# Designing a minibinder for UPF0200 protein APE_1753.1

The target is UPF0200 protein APE_1753.1 from Aeropyrum.

Target sequence: MASPNRLIVAVTGLPGSGKSVVARIVAEELGLEVKVMGDVVREETVRRGLEPTPENVERVARMLREELGRAAVAKLLAERLEPGRSYVLDGLRSVEEAEVLARAGWRVFIIGVYAPRKQRLERLMRRRRSGETLWEVLELRDASNIELGVGEALALSDYLIVNTGSLEDLEFEARRAARVAICGGDP

Starting binder sequence: SIKISLEQQVEQVDSIEAKIEYAEEQGDEALVRKLKQIRKAFLRAARNGEITEEIFQRFQALIDEVYNN

The predicted pose of the binder on its target:
């Protein structure tokens, strides 16, 4: 199936919301490649001659924001994407990032993935065996992501998935969102 | 400014949690307990807005000392 004219389906959500599942299903439904925002920073860390340790990746991420602004990672991504192709983007963190991609020539469709904090905590706890202070970890992670712009991105998304049901419900909604992104992306 | 960003604070917590997981896998119960205590103290300070650059570096040094000894 031929991709629409330079579409990016950008998926955003707080930790544990299910956004990566949505990104994978949308990519499968549309036959598109997934780009993960964190990978852009890891690649840039290596390009700068640094080992991509968590500490170095975080340092480079901060340097990029100081050098290029809040949308630095999106600017780098826009330079690295193949013109004329469509993608799914996992990990959009702000509306500014979407605006950068739009100015670079992509039609950007934002899918927000929301889940209540207690459900997100429950999912994250299943991934770790140490949960004694996990609520406070999620609290700090949420604060950080909201400061970056995820809350606004959710509020201004083109399609909002409320992930309070089963995995099967989430997969159904992800496929529906994908079809809307192709058909309903025209103003 | 000597402000420690929320993102930087998250990264330190991620590092502590990775170390806890590794210590759990190795069955090092004493190390697990020490690292969990440090994580608790760090998270309390973070919630209270107390993470200055000096305090951040103190936690980093404490984690390194406990983990490597």
């Amino acid at each position: 199936m031929a991709s629409p004219n330079r579409l990016i389906v950008a998926v955003t959500g707080l930790p544990g919301s299910g956004k990566s599942v949505v990104a994978r299903i949308v990519a499968e439904e549309l036959g598109l490649e997934v780009k993960v925002m964190g990978d852009v920073v890891r690649e840039e860390t290596v390009r700068r001659g640094l080992e991509p340790t968590p500490e170095n990746v975080e340092r480079v991420a901060r340097m990029l924001r100081e050098e290029l602004g809040r949308a630095a990672v999106a600017k780098l991504l826009a330079e690295r994407l193949e013109p004329g192709r469509s993608y799914v983007l996992d990990g959009l963190r702000s509306v500014e990032e979407a605006e950068v991609l739009a100015r670079a020539g992509w039609r950007v469709f934002i899918i927000g993935v929301y889940a209540p904090r207690k459900q997100r905590l429950e999912r994250l706890m299943r991934r770790r065996r140490s949960g004694e202070t996990l609520w406070e970890v999620l609290e700090l992670r949420d604060a950080s992501n909201i400061e970056l712009g995820v809350g606004e991105a959710l509020a201004l998304s083109d399609y909002l998935i409320v992930n309070t049901g089963s995995l099967e419900d989430l997969e159904f909604e992800a496929r529906r969102a994908a079809r809307v992104a192709i058909c309903g992306g025209d103003p | 400014s000597i402000k420690i960003s929320l993102e930087q604070q998250v990264e330190q917590v991620d590092s502590i949690e990775a170390k806890i997981e590794y210590a759990e896998e190795q069955g090092d119960e004493a190390l697990v307990r020490k690292l969990k205590q440090i994580r608790k103290a760090f998270l309390r300070a973070a919630r209270n807005g107390e993470i200055t650059e000096e305090i951040f570096q103190r936690f980093q040094a404490l984690i390194d000392e406990v983990y490597n000894n």

All structures and binding outcomes here are computer predictions, and none comes from an experiment.

## 1. Position 15

If S15G goes into the starting binder, is the complex more or less stable? It is predicted to be about equally stable. Neither serine nor glycine at this spot in the binder's first helix keeps steady contact with the target. The starting design remains the current lead.

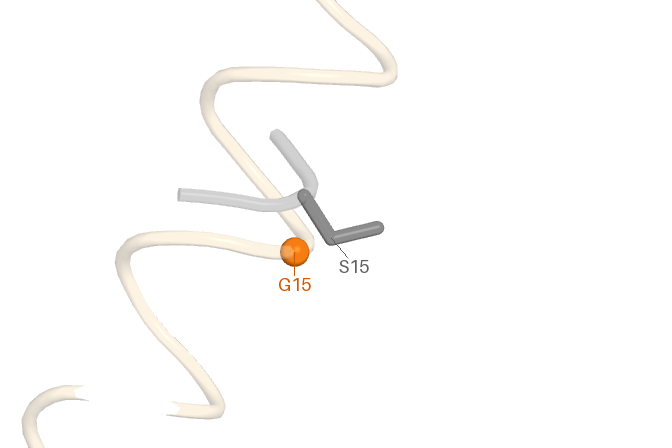
S15G with no target residue near enough to draw, in a scheme where old side chains are gray, new ones orange and target residues blue. Each close-up shows one of several predicted models, with close polar atoms joined by dashes; a bond that most other predictions lack is treated as absent in the text.

## 2. Positions 7 and 13

Would a variant with E7Y and V13Y outcompete the current lead? No, it is predicted to lose by a wide margin. In the lead's first helix, E7 forms a salt bridge with target R65, and V13 rests against target V137. The variant finds no reliable placement. The bulky rings may crowd the interface, but neither can be singled out. Both are discarded.

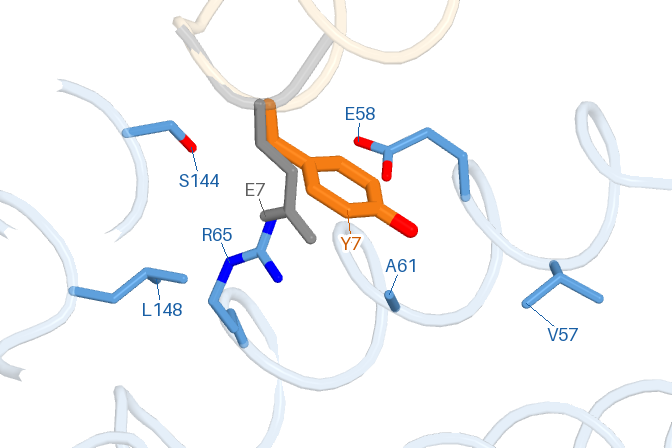
E7Y laid onto the earlier design's pose, with target E58, R65, S144 and L148.

## 3. Positions 6, 13, 14 and 15

If the current lead acquires L6K, V13L, D14N and S15G, which way does binding move? Upward, according to the prediction. All four lie in the first helix. K6 keeps leucine's packing against target A143, S144 and E147, as lysine's long carbon stem allows, and adds a backbone hydrogen bond with E147. L13 stays on target V137. N14 trades a salt bridge with target R141 for a hydrogen bond and settles against target P54, while G15 only grazes target E55.

Elsewhere, binder E11 pairs with target R62, and binder A46 meets target L140. The credit cannot be divided, and all four replacements enter the current lead.

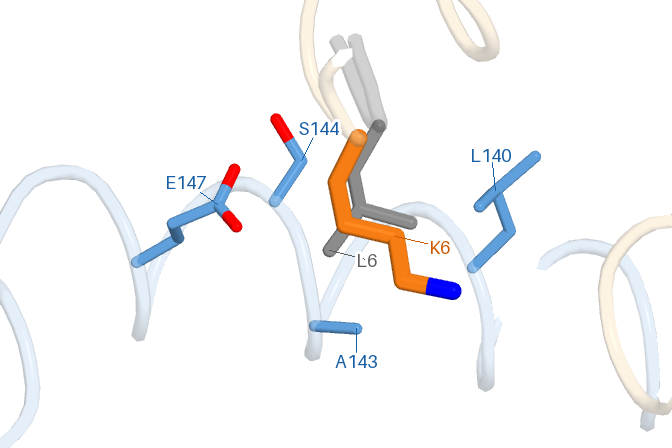
L6K beside target L140, A143, S144 and E147.

## 4. Positions 6 and 8

Do K6T and Q8D push affinity up or down? Predicted affinity goes down. In the first helix, the shorter T6 hydrogen-bonds to target E147 but no longer reaches target A143. D8 turns glutamine's packing on target R62 into a salt bridge, yet puts a negative charge near target E58. Lost packing or repulsion could explain the drop, and neither replacement is kept.

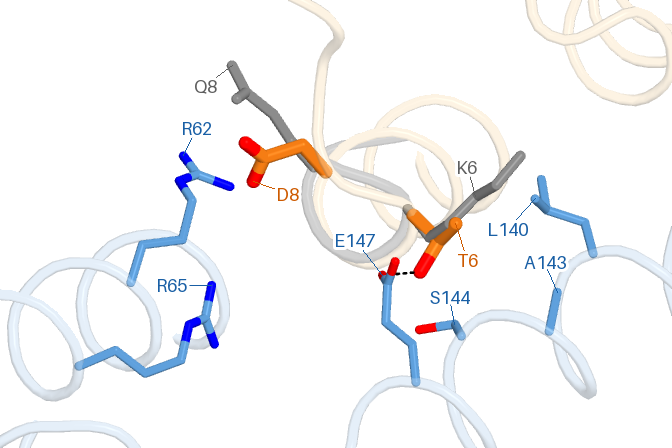
K6T and Q8D with target R62, R65, A143, S144 and E147.

## 5. Positions 7, 9, 36 and 43

Are E7T, Q9L, K36I and L43H together neutral for binding? No, they are predicted to be very detrimental. In the lead, first-helix E7 pairs with target R65 and Q9 lies against target L140. In the second helix, K36 skims target E132, while L43 packs against target E136 and V137. The variant has no dependable pose, so the contacts cannot identify a cause. The current lead stands.

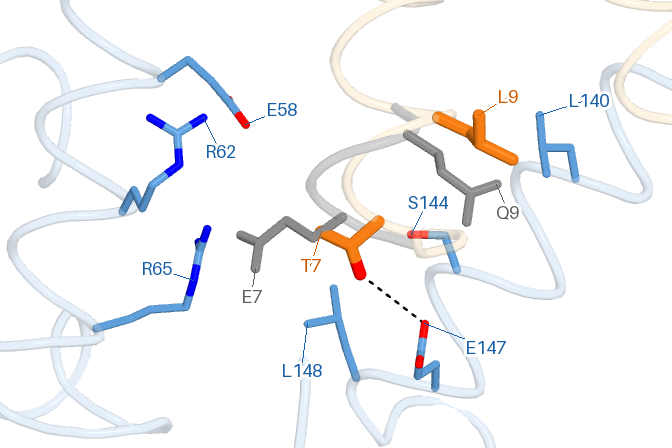
E7T and Q9L with target E58, R62, R65 and L140.

## 6. Positions 18 and 41

Is binding worse or better with A18S and A41D? The prediction says better. Neither alanine has a steady target contact. S18, in the first helix, now just brushes target P54, and D41, in the second, still has no lasting partner. These contacts do not explain the gain. Both replacements join the current lead.

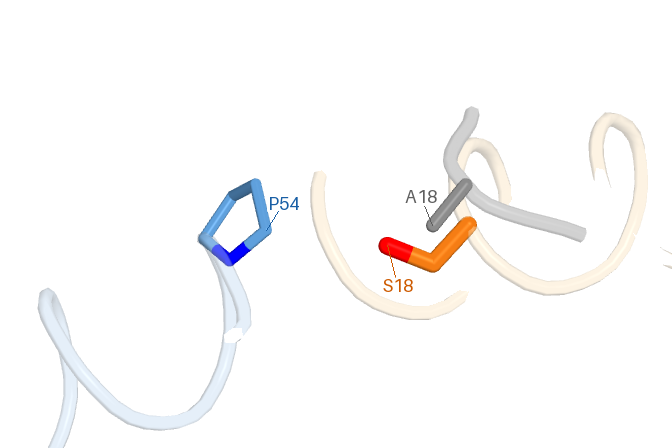
A18S next to target P54.

## 7. Positions 8 and 19

With Q8S and K19Y, is the complex more or less stable? It is expected to be far less stable. In the first helix, S8 retains only a trace of glutamine's contact with target R62, and Y19 loses lysine's faint touch on target E55. Binder E7 also loses its packing on target E58 and R62 and its backbone hydrogen bond with target E147. This variant alone cannot show which replacement is responsible, and the lead is unchanged.

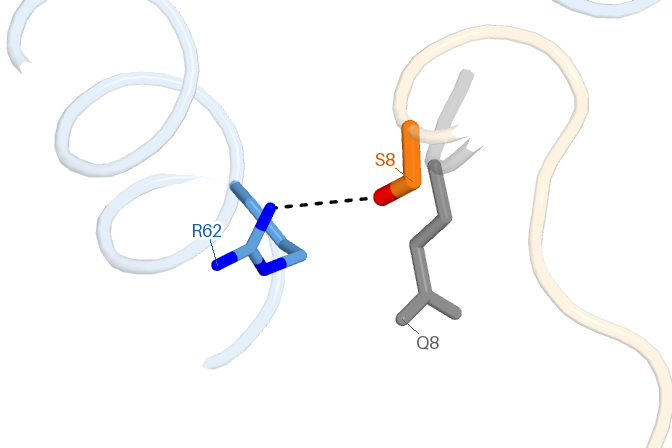
Q8S next to target R62.

## 8. Positions 11 and 43

Would a variant carrying E11Q and L43H outcompete the current lead? No, it is predicted to fall far behind. First-helix E11 forms salt bridges with target R59 and R62, whereas neutral Q11 holds no steady contact. The binder adopts a different pose, with second-helix H43 grazing target P52, T53 and P54, away from leucine's place on target E136 and V137. Losing a charge and a hydrophobic contact together may unseat it. The pair is dropped.

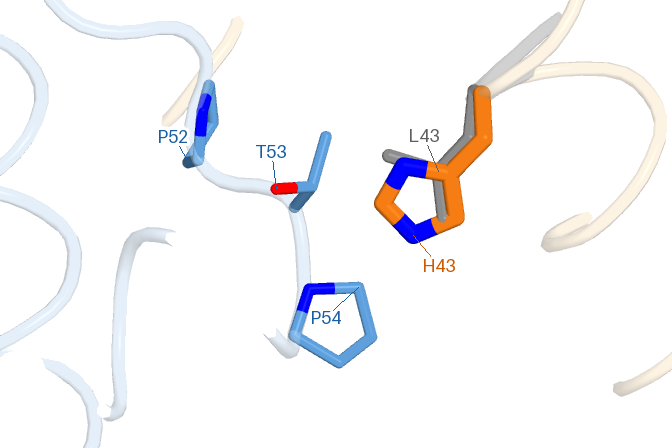
L43H with the old binder laid onto the new pose, near target P52, T53 and P54.

## 9. Position 11

Which way does binding move if the current lead takes E11L? Downward, in the prediction. Leucine still packs against target E58 but cannot form salt bridges with target R59 and R62. Nearby binder E7 also slips off target E58 and R62. This suggests that the arginine-rich patch prefers an acid to a hydrophobic group here. E11 stays.

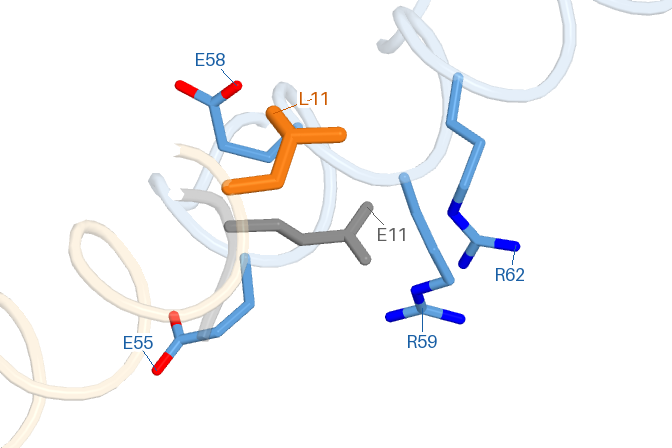
E11L among target E55, E58, R59 and R62.

## 10. Position 7

Does E7I raise or lower affinity? Neither, the prediction suggests. Isoleucine gives up the salt bridge with target R65 but escapes the like charge of target E58. It packs against target R65, E147 and L148 and preserves the backbone hydrogen bond with E147. Nearby, binder V10 gains packing on target S144, while binder Q8 leaves target R62. Gains and losses seem to cancel, so this salt bridge looks replaceable. The lead keeps E7.

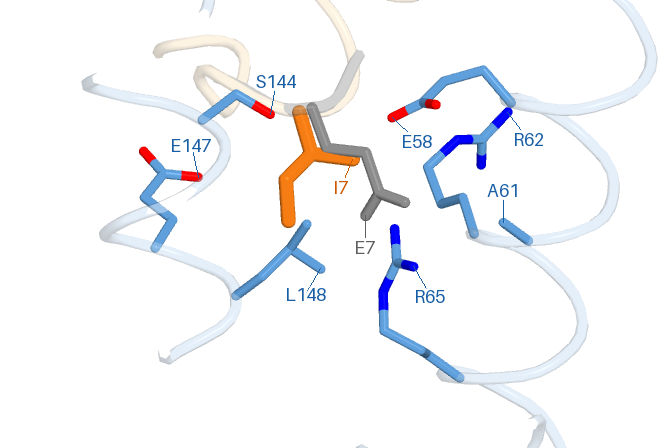
E7I with target E58, R65, E147 and L148.

## 11. Positions 17 and 19

Is the pair E17H and K19R neutral for binding? Yes, it is predicted to be roughly neutral. In the first helix, H17 exchanges glutamate's salt bridges with target R128 and R141 for packing on target V137. R19 turns a glancing contact with target E55 into a salt bridge, while binder A46 loses target L140. The effects may offset each other or simply be small. Neither replacement is adopted.

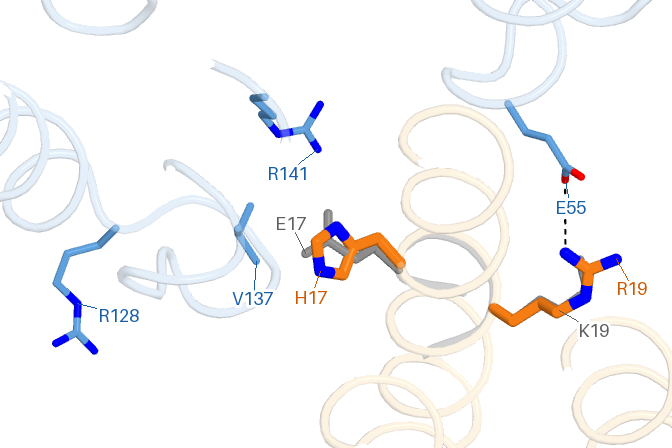
E17H and K19R with target E55, R128, V137 and R141.

## 12. Position 8

Is binding worse or better with Q8S alone? It is predicted to be better. Where glutamine leans on target R62, the small serine packs against target E58 and hydrogen-bonds to it. Binder E7 moves away from that acid and gains a salt bridge with target R93. The binder's third helix also engages, with E53 pairing with target R62 and F56 resting on target E58.

A smaller side chain plausibly allows this closer fit. Variant 7 comes from the same lead, so its decline now points to K19Y, alone or in combination with S8. Q8S enters the current lead.

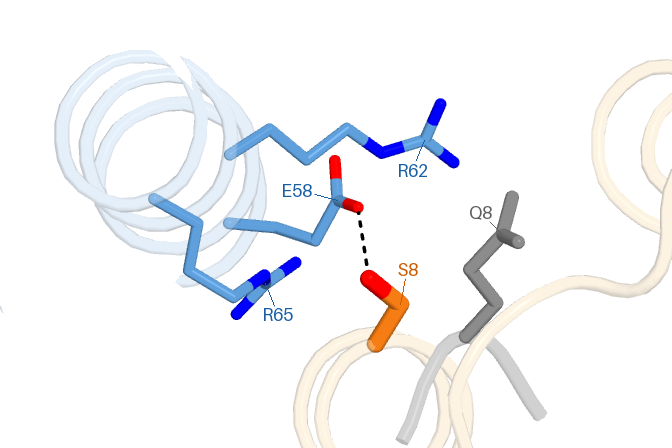
Q8S with target E58, R62 and R65.

## 13. Position 56

Does F56A make the complex more or less stable? Less stable, by the prediction. Alanine cannot reach target E58 from the third helix as the phenylalanine ring does. Binder S8 loses its packing there too, binder E53 loses its salt bridge with target R62, and binder E7 again sits near the like charge of target E58. The ring appears to support this whole arrangement, and F56 is retained.

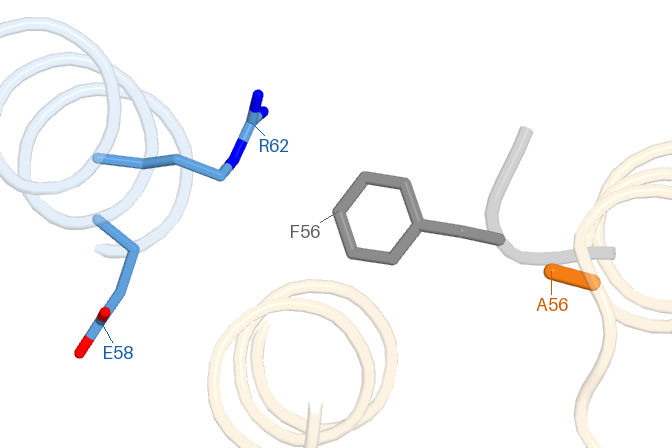
F56A near target E58 and R62.

## 14. Position 39

Would the R39S variant outcompete the current lead? No, it is expected to lose heavily. In the second helix, R39 hydrogen-bonds to target T133 despite the nearby positive charge of target R128. Serine makes no steady contact. Binder S8 also loses its hold on target E58, and binder E53 its salt bridge with target R62. Arginine's long reach may therefore help position the whole binder. R39 stays.

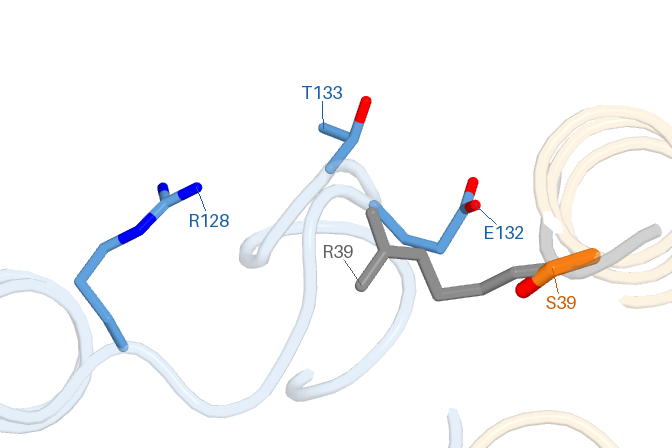
R39S with target R128, E132 and T133.

## 15. Positions 8 and 39

If the current lead acquires S8K and R39Q, where does binding go? The prediction moves downward. K8 loses serine's hydrogen bond with target E58 and lies against the similarly charged target R62. Q39, like serine before it, fails to hold target T133. Binder E7 and E17 also lose their salt bridges with target R93 and R128, respectively. Either replacement could contribute, and both are set aside.

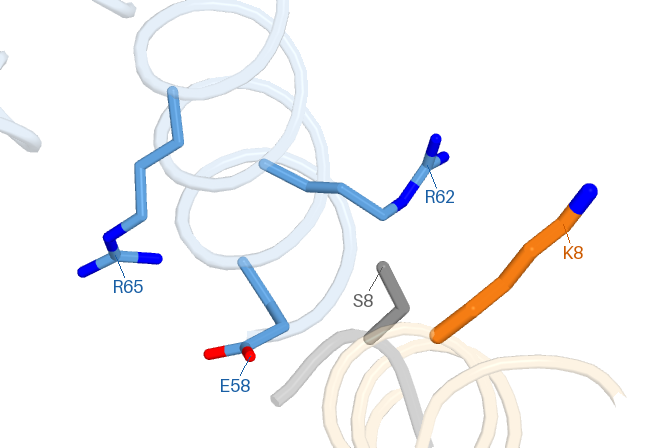
S8K with target E58, R62 and R65.

## What this target wants from a binder

The best design overall is variant 12, carrying L6K, Q8S, V13L, D14N, S15G, A18S and A41D. It is predicted to bind far better than the starting design, with a confidently modelled interface.

Final binder sequence: SIKISKESQVEQLNGIESKIEYAEEQGDEALVRKLKQIRKDFLRAARNGEITEEIFQRFQALIDEVYNN

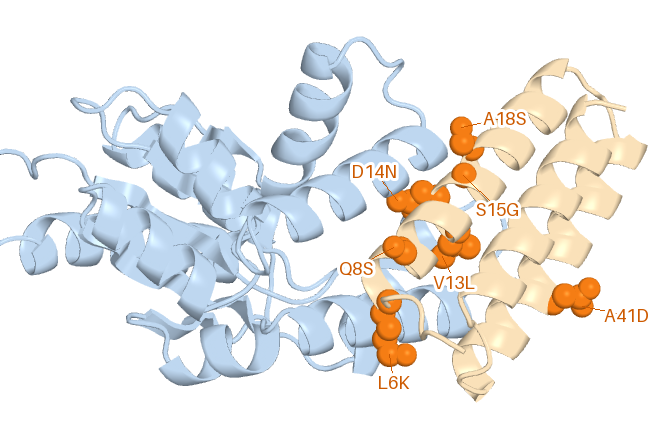
The final complex, with the target pale blue, the binder pale orange and side chains that differ from the start as orange spheres.

The predictions favor a binder that covers target V137 and L140 with nonpolar side chains and meets the surrounding charges with polar ones. Binder V10, L13, L43 and A46 supply that packing, helped by Q9, while the long K6 lies along target A143, S144 and E147. Binder N14 and E17 engage target R141, and binder R47 pairs with target E136 and E139. These roles are read from the modelled contacts and are not tested singly.

Single replacements give firmer guidance. The predictions favor a small polar serine at binder position 8 and an aromatic ring at 56, both against target E58. They also favor glutamate at 11, near the target's arginines, and arginine at 39, reaching target T133. Position 7 accepts glutamate or isoleucine.

They argue against shortening binder R39 or F56, removing the charge of E11, and probably placing tyrosine at 19. With less certainty, since these come only in combinations, they also disfavor a charge of either sign at 8, threonine at 6, histidine at 43 and paired tyrosines at 7 and 13.